# Fitting a nanobody to a Bradyrhizobium DUF2188 protein

An exposed patch of β-sheet asks several things of a binder at once. Its aromatic rings need nonpolar cover, its free backbone groups need hydrogen-bond partners, and its acidic and basic side chains lie so close together that a charge approaching one also feels the other. Such a site is found on our target, a DUF2188 domain-containing protein from Bradyrhizobium.

Target sequence: MTQQYRAYLVGENGVFRSAEAFEASSDSSALAFAKQFTRLGKVEVWQLGRKIAVLESEQSRLLEPTRPTLTRQ

Starting nanobody: QLQLVESGGGLVQAGGSMRLSCAASRNIADSLMGWHRQAPGKQRELVAKILGSSAQYADSVKGRFTISRDNTKNTVYLQMNSLKVEDTAVYYCAAIAPDGTKAYWGQGTQVTVSS

Here is the predicted structure of the unmutated complex.
């Protein structure tokens, strides 16, 4: 069973930009699907009036990579 | 097409109150509605938004501003209390319709807070 979700693309300081409607079977799968839209910026995922999560932009996530633990010795 | 027209801006003394209105050309009950502002030399910023019964505010206006809507009039309001000089900006109404993919913007209304 799938449900309707919306991904709102927001700019700096929360400025409205665009939205994409999509279907997913759960909140988890909706967030996984919506990750693709973070290439365009920060994304808020909603189901009707229920806010599911805020996904940081891909650029922002790439600026905080997991550093490998390398021995300089 | 969704058209948005702001009104209610003007000159107000610091500490005063003002109510902005945004009339929409079609039903807004399921739209993401919001107020943004842009001061001279600054980036546009979200002030308040409402979707369904969920209203959210920028930290700089919490406790002073209230977003509301009257779906029977297709109108969104911004009640602004305890106004400060730093609230001076052009205020824009914005919306993303439930069946739309882009944001629609009004023309803006000037709010000037004098000390």
């Amino acid at each position: 069973m799938t449900q309707q979700y919306r991904a709102y693309l927001v700019g700096e300081n929360g400025v409205f930009r665009s939205a994409e409607a999509f279907e997913a079977s759960s909140d988890s799968s909706a967030l996984a699907f919506a990750k693709q839209f973070t290439r365009l910026g920060k994304v808020e995922v909603w189901q009707l009036g229920r806010k599911i999560a805020v996904l940081e932009s891909e650029q922002s996530r790439l600026l905080e990579p997991t550093r490998p633990t390398l021995t300089r010795q | 097409q969704l058209q948005l027209v702001e009104s209610g801006g003007g000159l107000v003394q610091a500490g005063g109150s003002m109510r902005l209105s945004c009339a929409a050309s079609r039903n807004i009950a399921d739209s993401l509605m919001g107020w943004h502002r842009q001061a001279p030399g600054k980036q546009r910023e979200l002030v308040a938004k409402i979707l369904g019964s969920s209203a959210q505010y920028a930290d700089s206006v919490k406790g002073r501003f209230t977003i509301s809507r009257d779906n029977t009039k297709n109108t969104v309001y911004l009640q602004m209390n305890s106004l400060k000089v730093e609230d001076t900006a052009v205020y824009y109404c914005a919306a993303i319709a439930p069946d739309g993919t882009k944001a629609y913007w009004g023309q803006g209304t000037q709010v000037t807070v004098s000390s």

Numbering runs sequentially along each chain and follows no antibody scheme. Every structure here is computed, and every verdict on binding comes from a predicted rating of the interface, with nothing measured.

At the start, the nanobody surrounds target Phe16 with residues from its framework and its binding loops, the CDRs. CDR3 pairs with the backbone of target Arg17 and Ala19, while CDR2 faces target Glu44, Trp46 and Lys51. Each candidate makes replacements in the parent, the best nanobody so far.

## 1. A94E and P98G

In CDR3, Ala94 rests against target Phe16, and Pro98 makes a backbone hydrogen bond to target Arg6. What happens when they become glutamate and glycine?

Prediction: The candidate scores far below the parent, and no reliable binding pose emerges. Burying a carboxylate beside the ring could be costly, and glycine could loosen the loop, but the two effects cannot be separated.

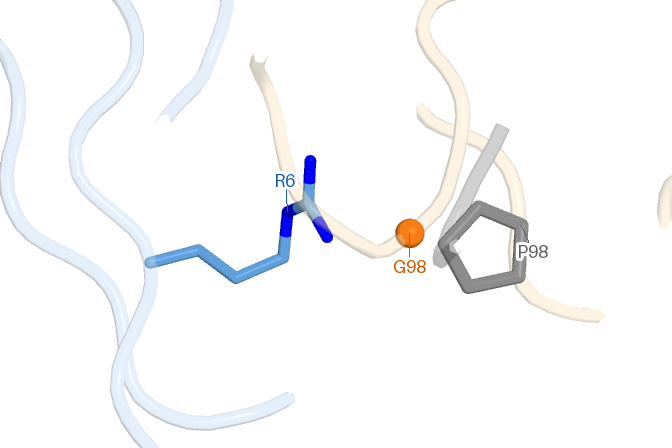
P98G laid onto the parent's pose near target Arg6, with the old side chain in gray, the new in orange and the target in blue. Only one of the repeated predictions is pictured each time, with dashes for its possible hydrogen bonds; the discussion ignores those that don't recur across predictions.

## 2. G52R

Gly52 in CDR2 has no lasting contact with the target. Does a long, positively charged arginine make a difference?

Prediction: Predicted binding is improved, and G52R is carried forward. Arg52 lies against target loop residues Leu48 and Gly49, probably covering surface that glycine cannot reach.

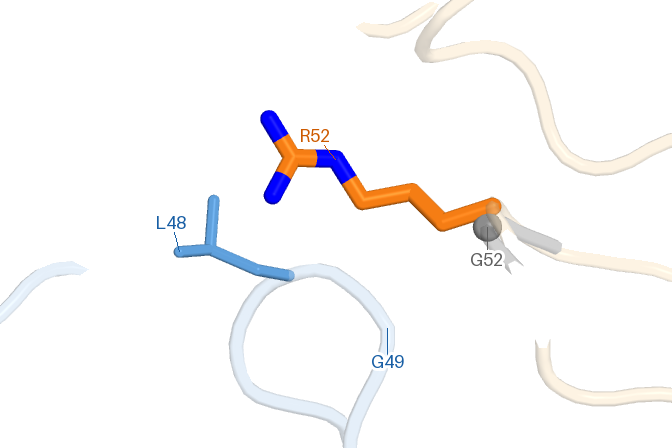
G52R beside target Leu48 and Gly49.

## 3. R52Y

The binder's Arg52 now touches target Leu48 and Gly49. How does a neutral, aromatic tyrosine compare?

Prediction: The two score about level, so the parent keeps arginine. Tyrosine meets the same target residues, which suggests that a positive charge is not essential here.

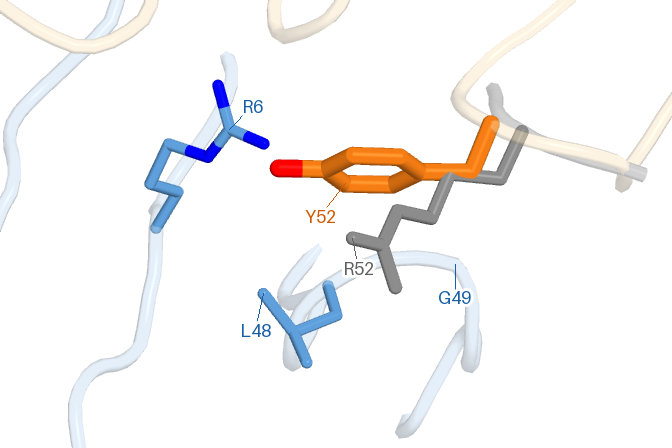
R52Y with target Arg6, Leu48 and Gly49.

## 4. A103G

Ala103 in CDR3 touches target Phe16 and pairs, backbone to backbone, with target Arg17. What follows from removing its methyl group?

Prediction: The replacement is predicted to destabilize the complex greatly. Gly103 only grazes target Arg17, with neither the packing nor the hydrogen bond retained. The methyl likely both fills space beside the ring and restrains the backbone in a shape suited to pairing.

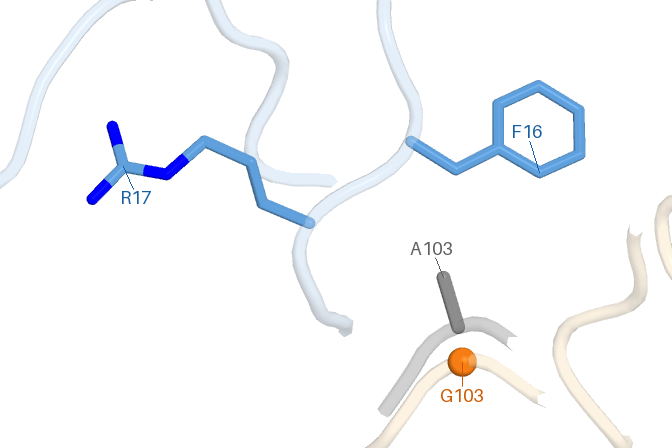
A103G beside target Phe16 and Arg17.

## 5. R52L

Leucine offers a branched hydrocarbon where the binder's Arg52 meets target Leu48 and Gly49. How does that exchange fare?

Prediction: Predicted affinity is lower, although Leu52 touches the same pair. Nonpolar character alone seems insufficient, and the longer reach or polar tips of arginine and tyrosine may matter.

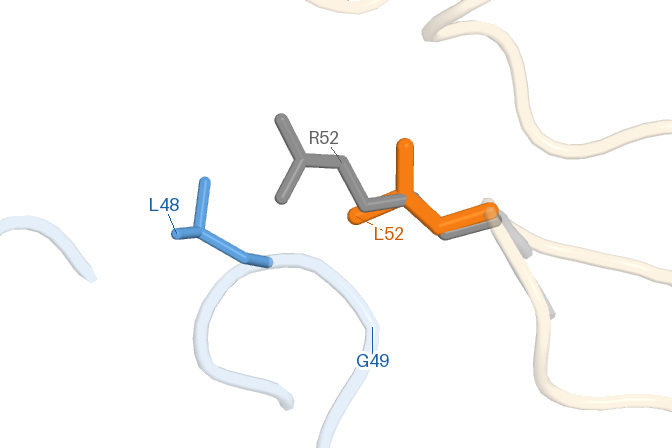
R52L beside target Leu48 and Gly49.

## 6. S54W and A103Q

Ser54 in CDR2 lies against target Trp46, while the binder's Ala103 contacts target Phe16 and Arg17. What if both grow, into tryptophan and glutamine respectively?

Prediction: Predicted binding is sharply reduced, and the nanobody cannot be placed with confidence. Glutamine may crowd the paired strands, or tryptophan may be too bulky for serine's place. Either or both could be responsible.

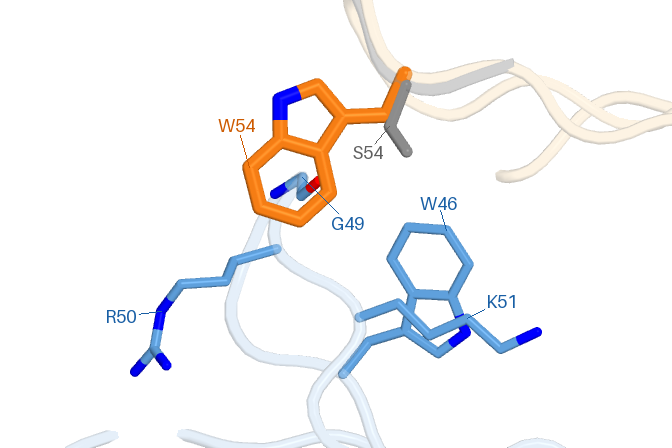
S54W laid onto the parent's pose, with target Trp46, Gly49, Arg50 and Lys51.

## 7. R52H

Can histidine, with its small polar ring, stand in for the binder's Arg52 against target Leu48 and Gly49?

Prediction: This candidate scores below the parent. His52 keeps both partners, so the contacts alone do not explain the ranking. Reach is a plausible factor, since histidine and leucine are both shorter than arginine and tyrosine.

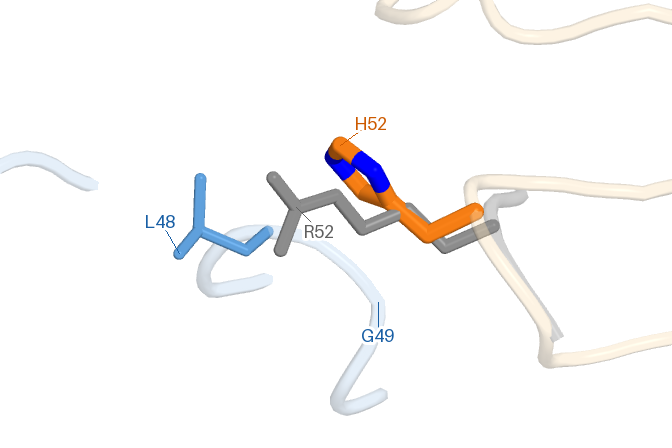
R52H beside target Leu48 and Gly49.

## 8. Q56E

Gln56 in CDR2 touches target Trp46 and Lys51, hydrogen bonding to the lysine. What does a similarly shaped but negatively charged glutamate do here?

Prediction: Predicted affinity is higher, and Q56E joins G52R in the parent. Glu56 no longer touches target Trp46, but it stays against target Lys51 and forms a salt bridge with it. That attraction apparently outweighs repulsion from nearby target Glu44.

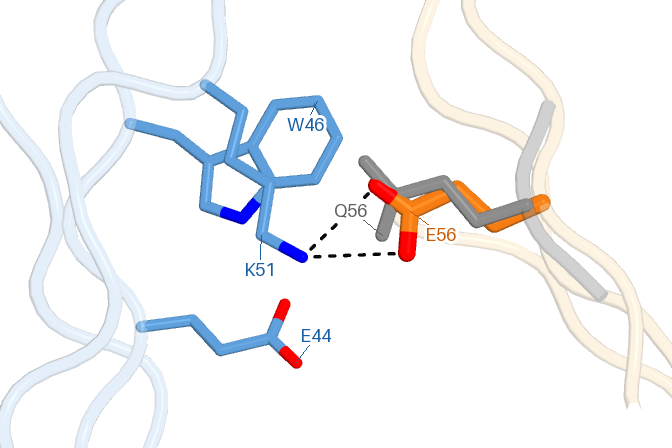
Q56E among target Glu44, Trp46 and Lys51.

## 9. L32N

Leu32 in CDR1 sits against target Tyr8 and Phe16. Asparagine is similar in size but polar, so how does the interface respond?

Prediction: The candidate scores far below the parent and yields no trustworthy pose. An amide beside these rings would probably give up water without finding enough hydrogen bonds in return, while leucine's nonpolar packing would be lost.

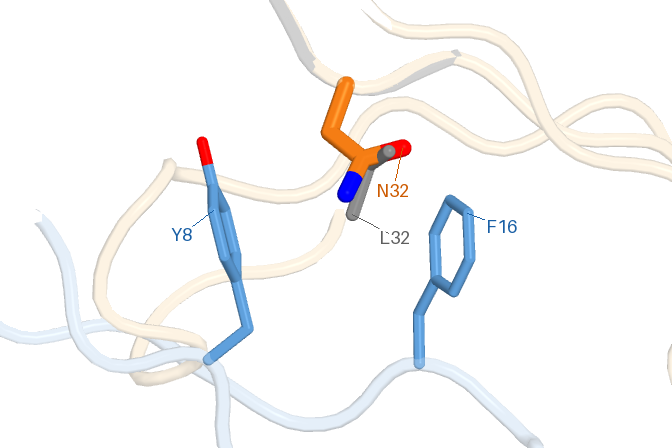
L32N laid onto the parent's pose beside target Tyr8 and Phe16.

## 10. L32W and K49R

The binder's Leu32 covers target Tyr8 and Phe16. Lys49 in CDR2 also touches target Phe16, and forms a salt bridge with target Glu44 near target Lys51. What happens when each keeps its broad chemistry but gets larger?

Prediction: Together they are predicted to destabilize the complex severely, leaving its geometry uncertain. The space around target Phe16 may be too tight for tryptophan, arginine or both.

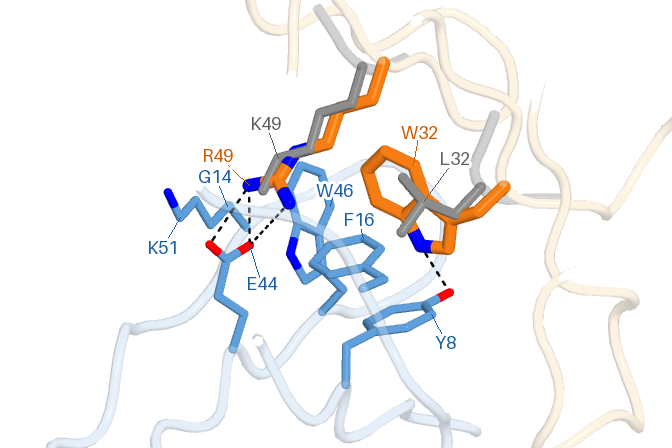
K49R and L32W with target Tyr8, Gly14, Phe16, Glu44, Trp46 and Lys51.

## 11. S53G

Ser53 in CDR2 makes no persistent contact with the target. Does trading it for flexible glycine matter?

Prediction: Predicted binding is essentially unchanged, and the parent stays. Gly53 also lacks a regular partner, though neighboring Ser54 gains a hydrogen bond to the backbone of target Gly49. The loop appears to adjust with little net effect.

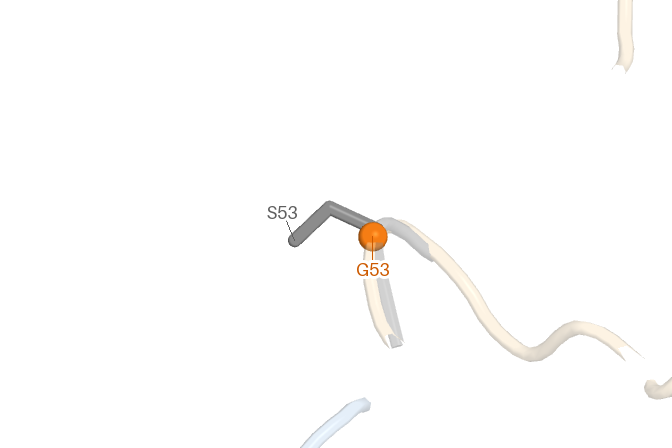
S53G, with no target residue near enough to be drawn.

## 12. A103W

The binder's Ala103 adjoins target Phe16 and bonds to the backbone of target Arg17. What comes of putting tryptophan's aromatic rings there?

Prediction: Predicted affinity is much lower, and no dependable arrangement of the chains is found. Tryptophan probably cannot fit while the strands stay paired. Taken with A103G, this suggests a space that needs a side chain, but only a small one.

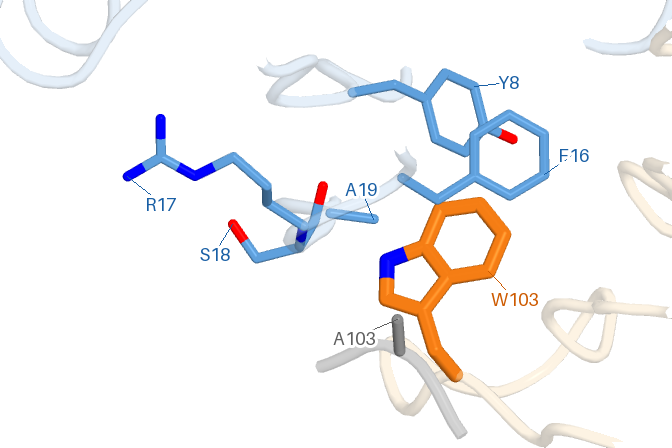
A103W with target Tyr8, Phe16, Arg17, Ser18 and Ala19.

## 13. A55T and P98S

Ala55 in CDR2 has no regular target partner, while Pro98 in CDR3 makes a backbone hydrogen bond to target Arg6. How do threonine and serine, both small and polar, fare in their places?

Prediction: The candidate scores above the parent, and both replacements are carried forward. Thr55 still has no lasting contact and Ser98 keeps the backbone bond, so their contacts do not explain the gain. Local backbone preferences may contribute, but neither replacement can be credited alone.

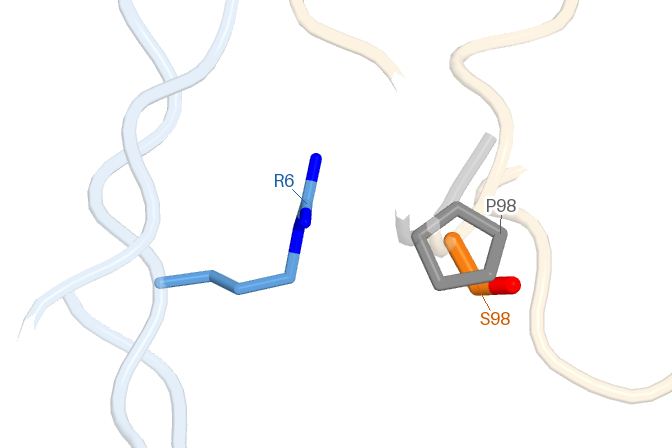
P98S beside target Arg6.

## 14. E56Q

The binder's Glu56 forms a salt bridge with target Lys51 while lying close to target Glu44. What does restoring neutral glutamine do in the current parent?

Prediction: Predicted binding is reduced. Gln56 hydrogen bonds to target Lys51 but cannot form the salt bridge. This agrees with candidate 8 and points to the negative charge as the useful feature.

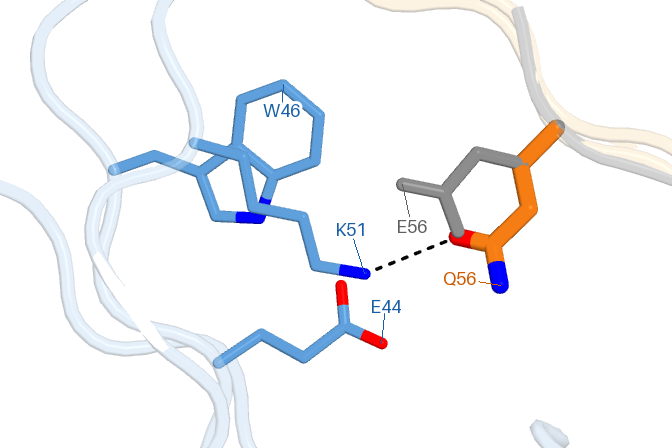
E56Q among target Glu44, Trp46 and Lys51.

## 15. E56K

The binder's Glu56 has both an acidic neighbor, target Glu44, and a basic partner, target Lys51. What if its charge is reversed?

Prediction: Lysine is predicted to destabilize the complex strongly. Lys56 sits near the like charge of target Lys51 and makes no bridge to target Glu44. The binder's Leu51 also loses contact with target Leu48, and its Lys49 is no longer close to target Lys51, suggesting that repulsion disturbs CDR2 more widely.

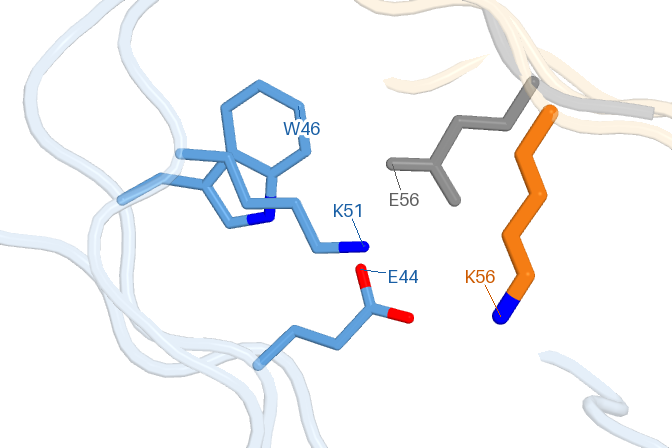
E56K among target Glu44, Trp46 and Lys51.

## 16. S98F

Ser98 in CDR3 reaches target Arg6 through a backbone hydrogen bond. Does a bulky phenylalanine change the picture?

Prediction: Predicted affinity is about the same, so serine stays. Phe98 preserves the bond and adds no packing against the target. A contact made through the backbone plausibly leaves some freedom in the choice of side chain.

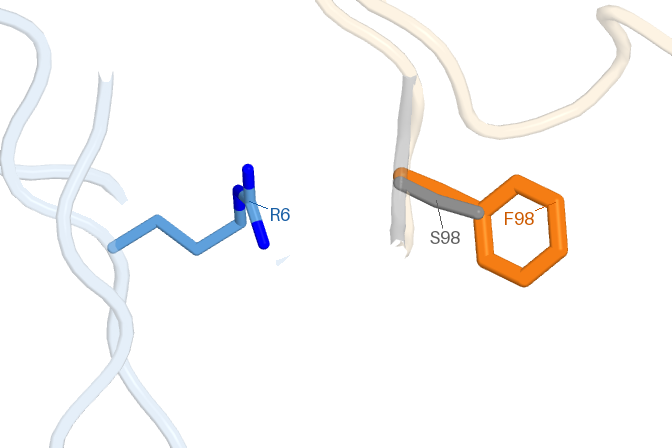
S98F beside target Arg6.

## 17. K49H

The binder's Lys49 lies against target Phe16 and bridges to target Glu44, with target Lys51 nearby. How does a shorter, mostly neutral histidine compare?

Prediction: It scores far below the parent. His49 touches target Phe16 and Trp46, but its link to target Glu44 is now a hydrogen bond. The added aromatic contact apparently cannot make up for the lost salt bridge.

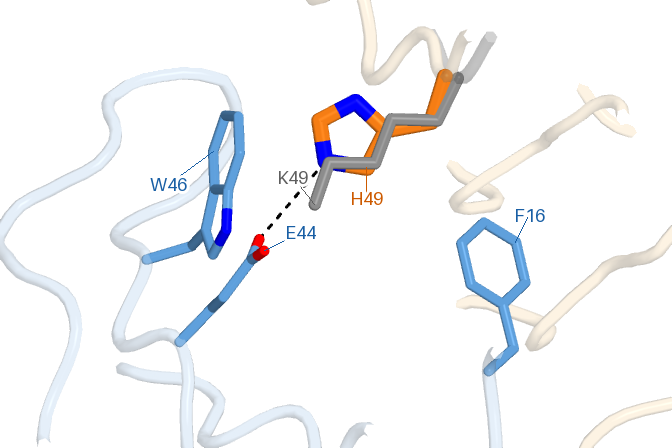
K49H among target Phe16, Glu44 and Trp46.

## 18. L51M and T101W

Leu51 in CDR2 touches target Tyr8, Trp46 and Leu48, while Thr101 in CDR3 pairs with the backbone of target Ala19. What do methionine and tryptophan bring?

Prediction: Predicted binding is roughly unchanged, and the parent is retained. Met51 loses target Tyr8 but keeps the other partners. Trp101 preserves the backbone pairing and adds packing against target Arg6, Ala19 and Ala21. Backbone hydrogen bonds to target Arg6 disappear at the binder's Ala97, Ser98 and Gly100, while its Asp30 takes up such a bond. The gains and losses may offset each other.

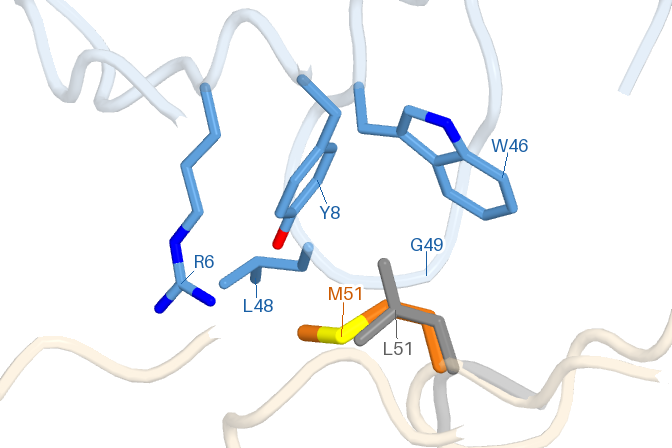
L51M with target Arg6, Tyr8, Trp46, Leu48 and Gly49.

## The resulting design and what the target wants

The best design of the series is candidate 13, carrying G52R, A55T, Q56E and P98S. It scores far above the starting nanobody, and its interface is predicted with confidence.

Final sequence: QLQLVESGGGLVQAGGSMRLSCAASRNIADSLMGWHRQAPGKQRELVAKILRSSTEYADSVKGRFTISRDNTKNTVYLQMNSLKVEDTAVYYCAAIASDGTKAYWGQGTQVTVSS

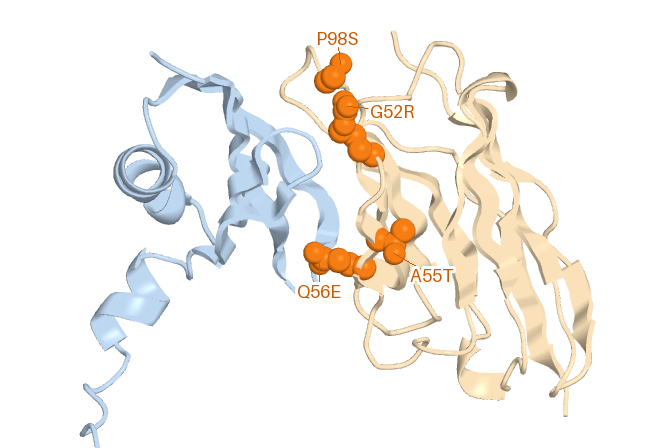
The whole final complex, with the target in pale blue, the binder in pale orange and side chains that differ from the start as orange spheres.

The predictions favor a close, largely nonpolar fit around target Phe16 and Tyr8, with leucine at binder position 32 and alanine at 103. The binder's Ala94 and Ile96 add to this cover, and its framework residues His36, Gln43 to Leu46 and Trp105 line target Asn13 to Phe16, although none of these is varied on its own.

At the charged patch, the predictions favor binder Lys49 opposite target Glu44 and binder Glu56 opposite target Lys51. Against target Leu48 and Gly49, they prefer a long side chain, arginine or tyrosine, at binder position 52. The binder's Thr55 and Ser98 are favored as a pair, while positions 53 and 98 allow some variation.

By these predictions, a binder should preserve CDR3's backbone pairing with target Arg17 and Ala19. It should avoid removing or greatly enlarging the side chain at 103, placing a polar amide at 32, crowding target Phe16, giving up the positive charge at 49, or neutralizing or reversing the negative charge at 56.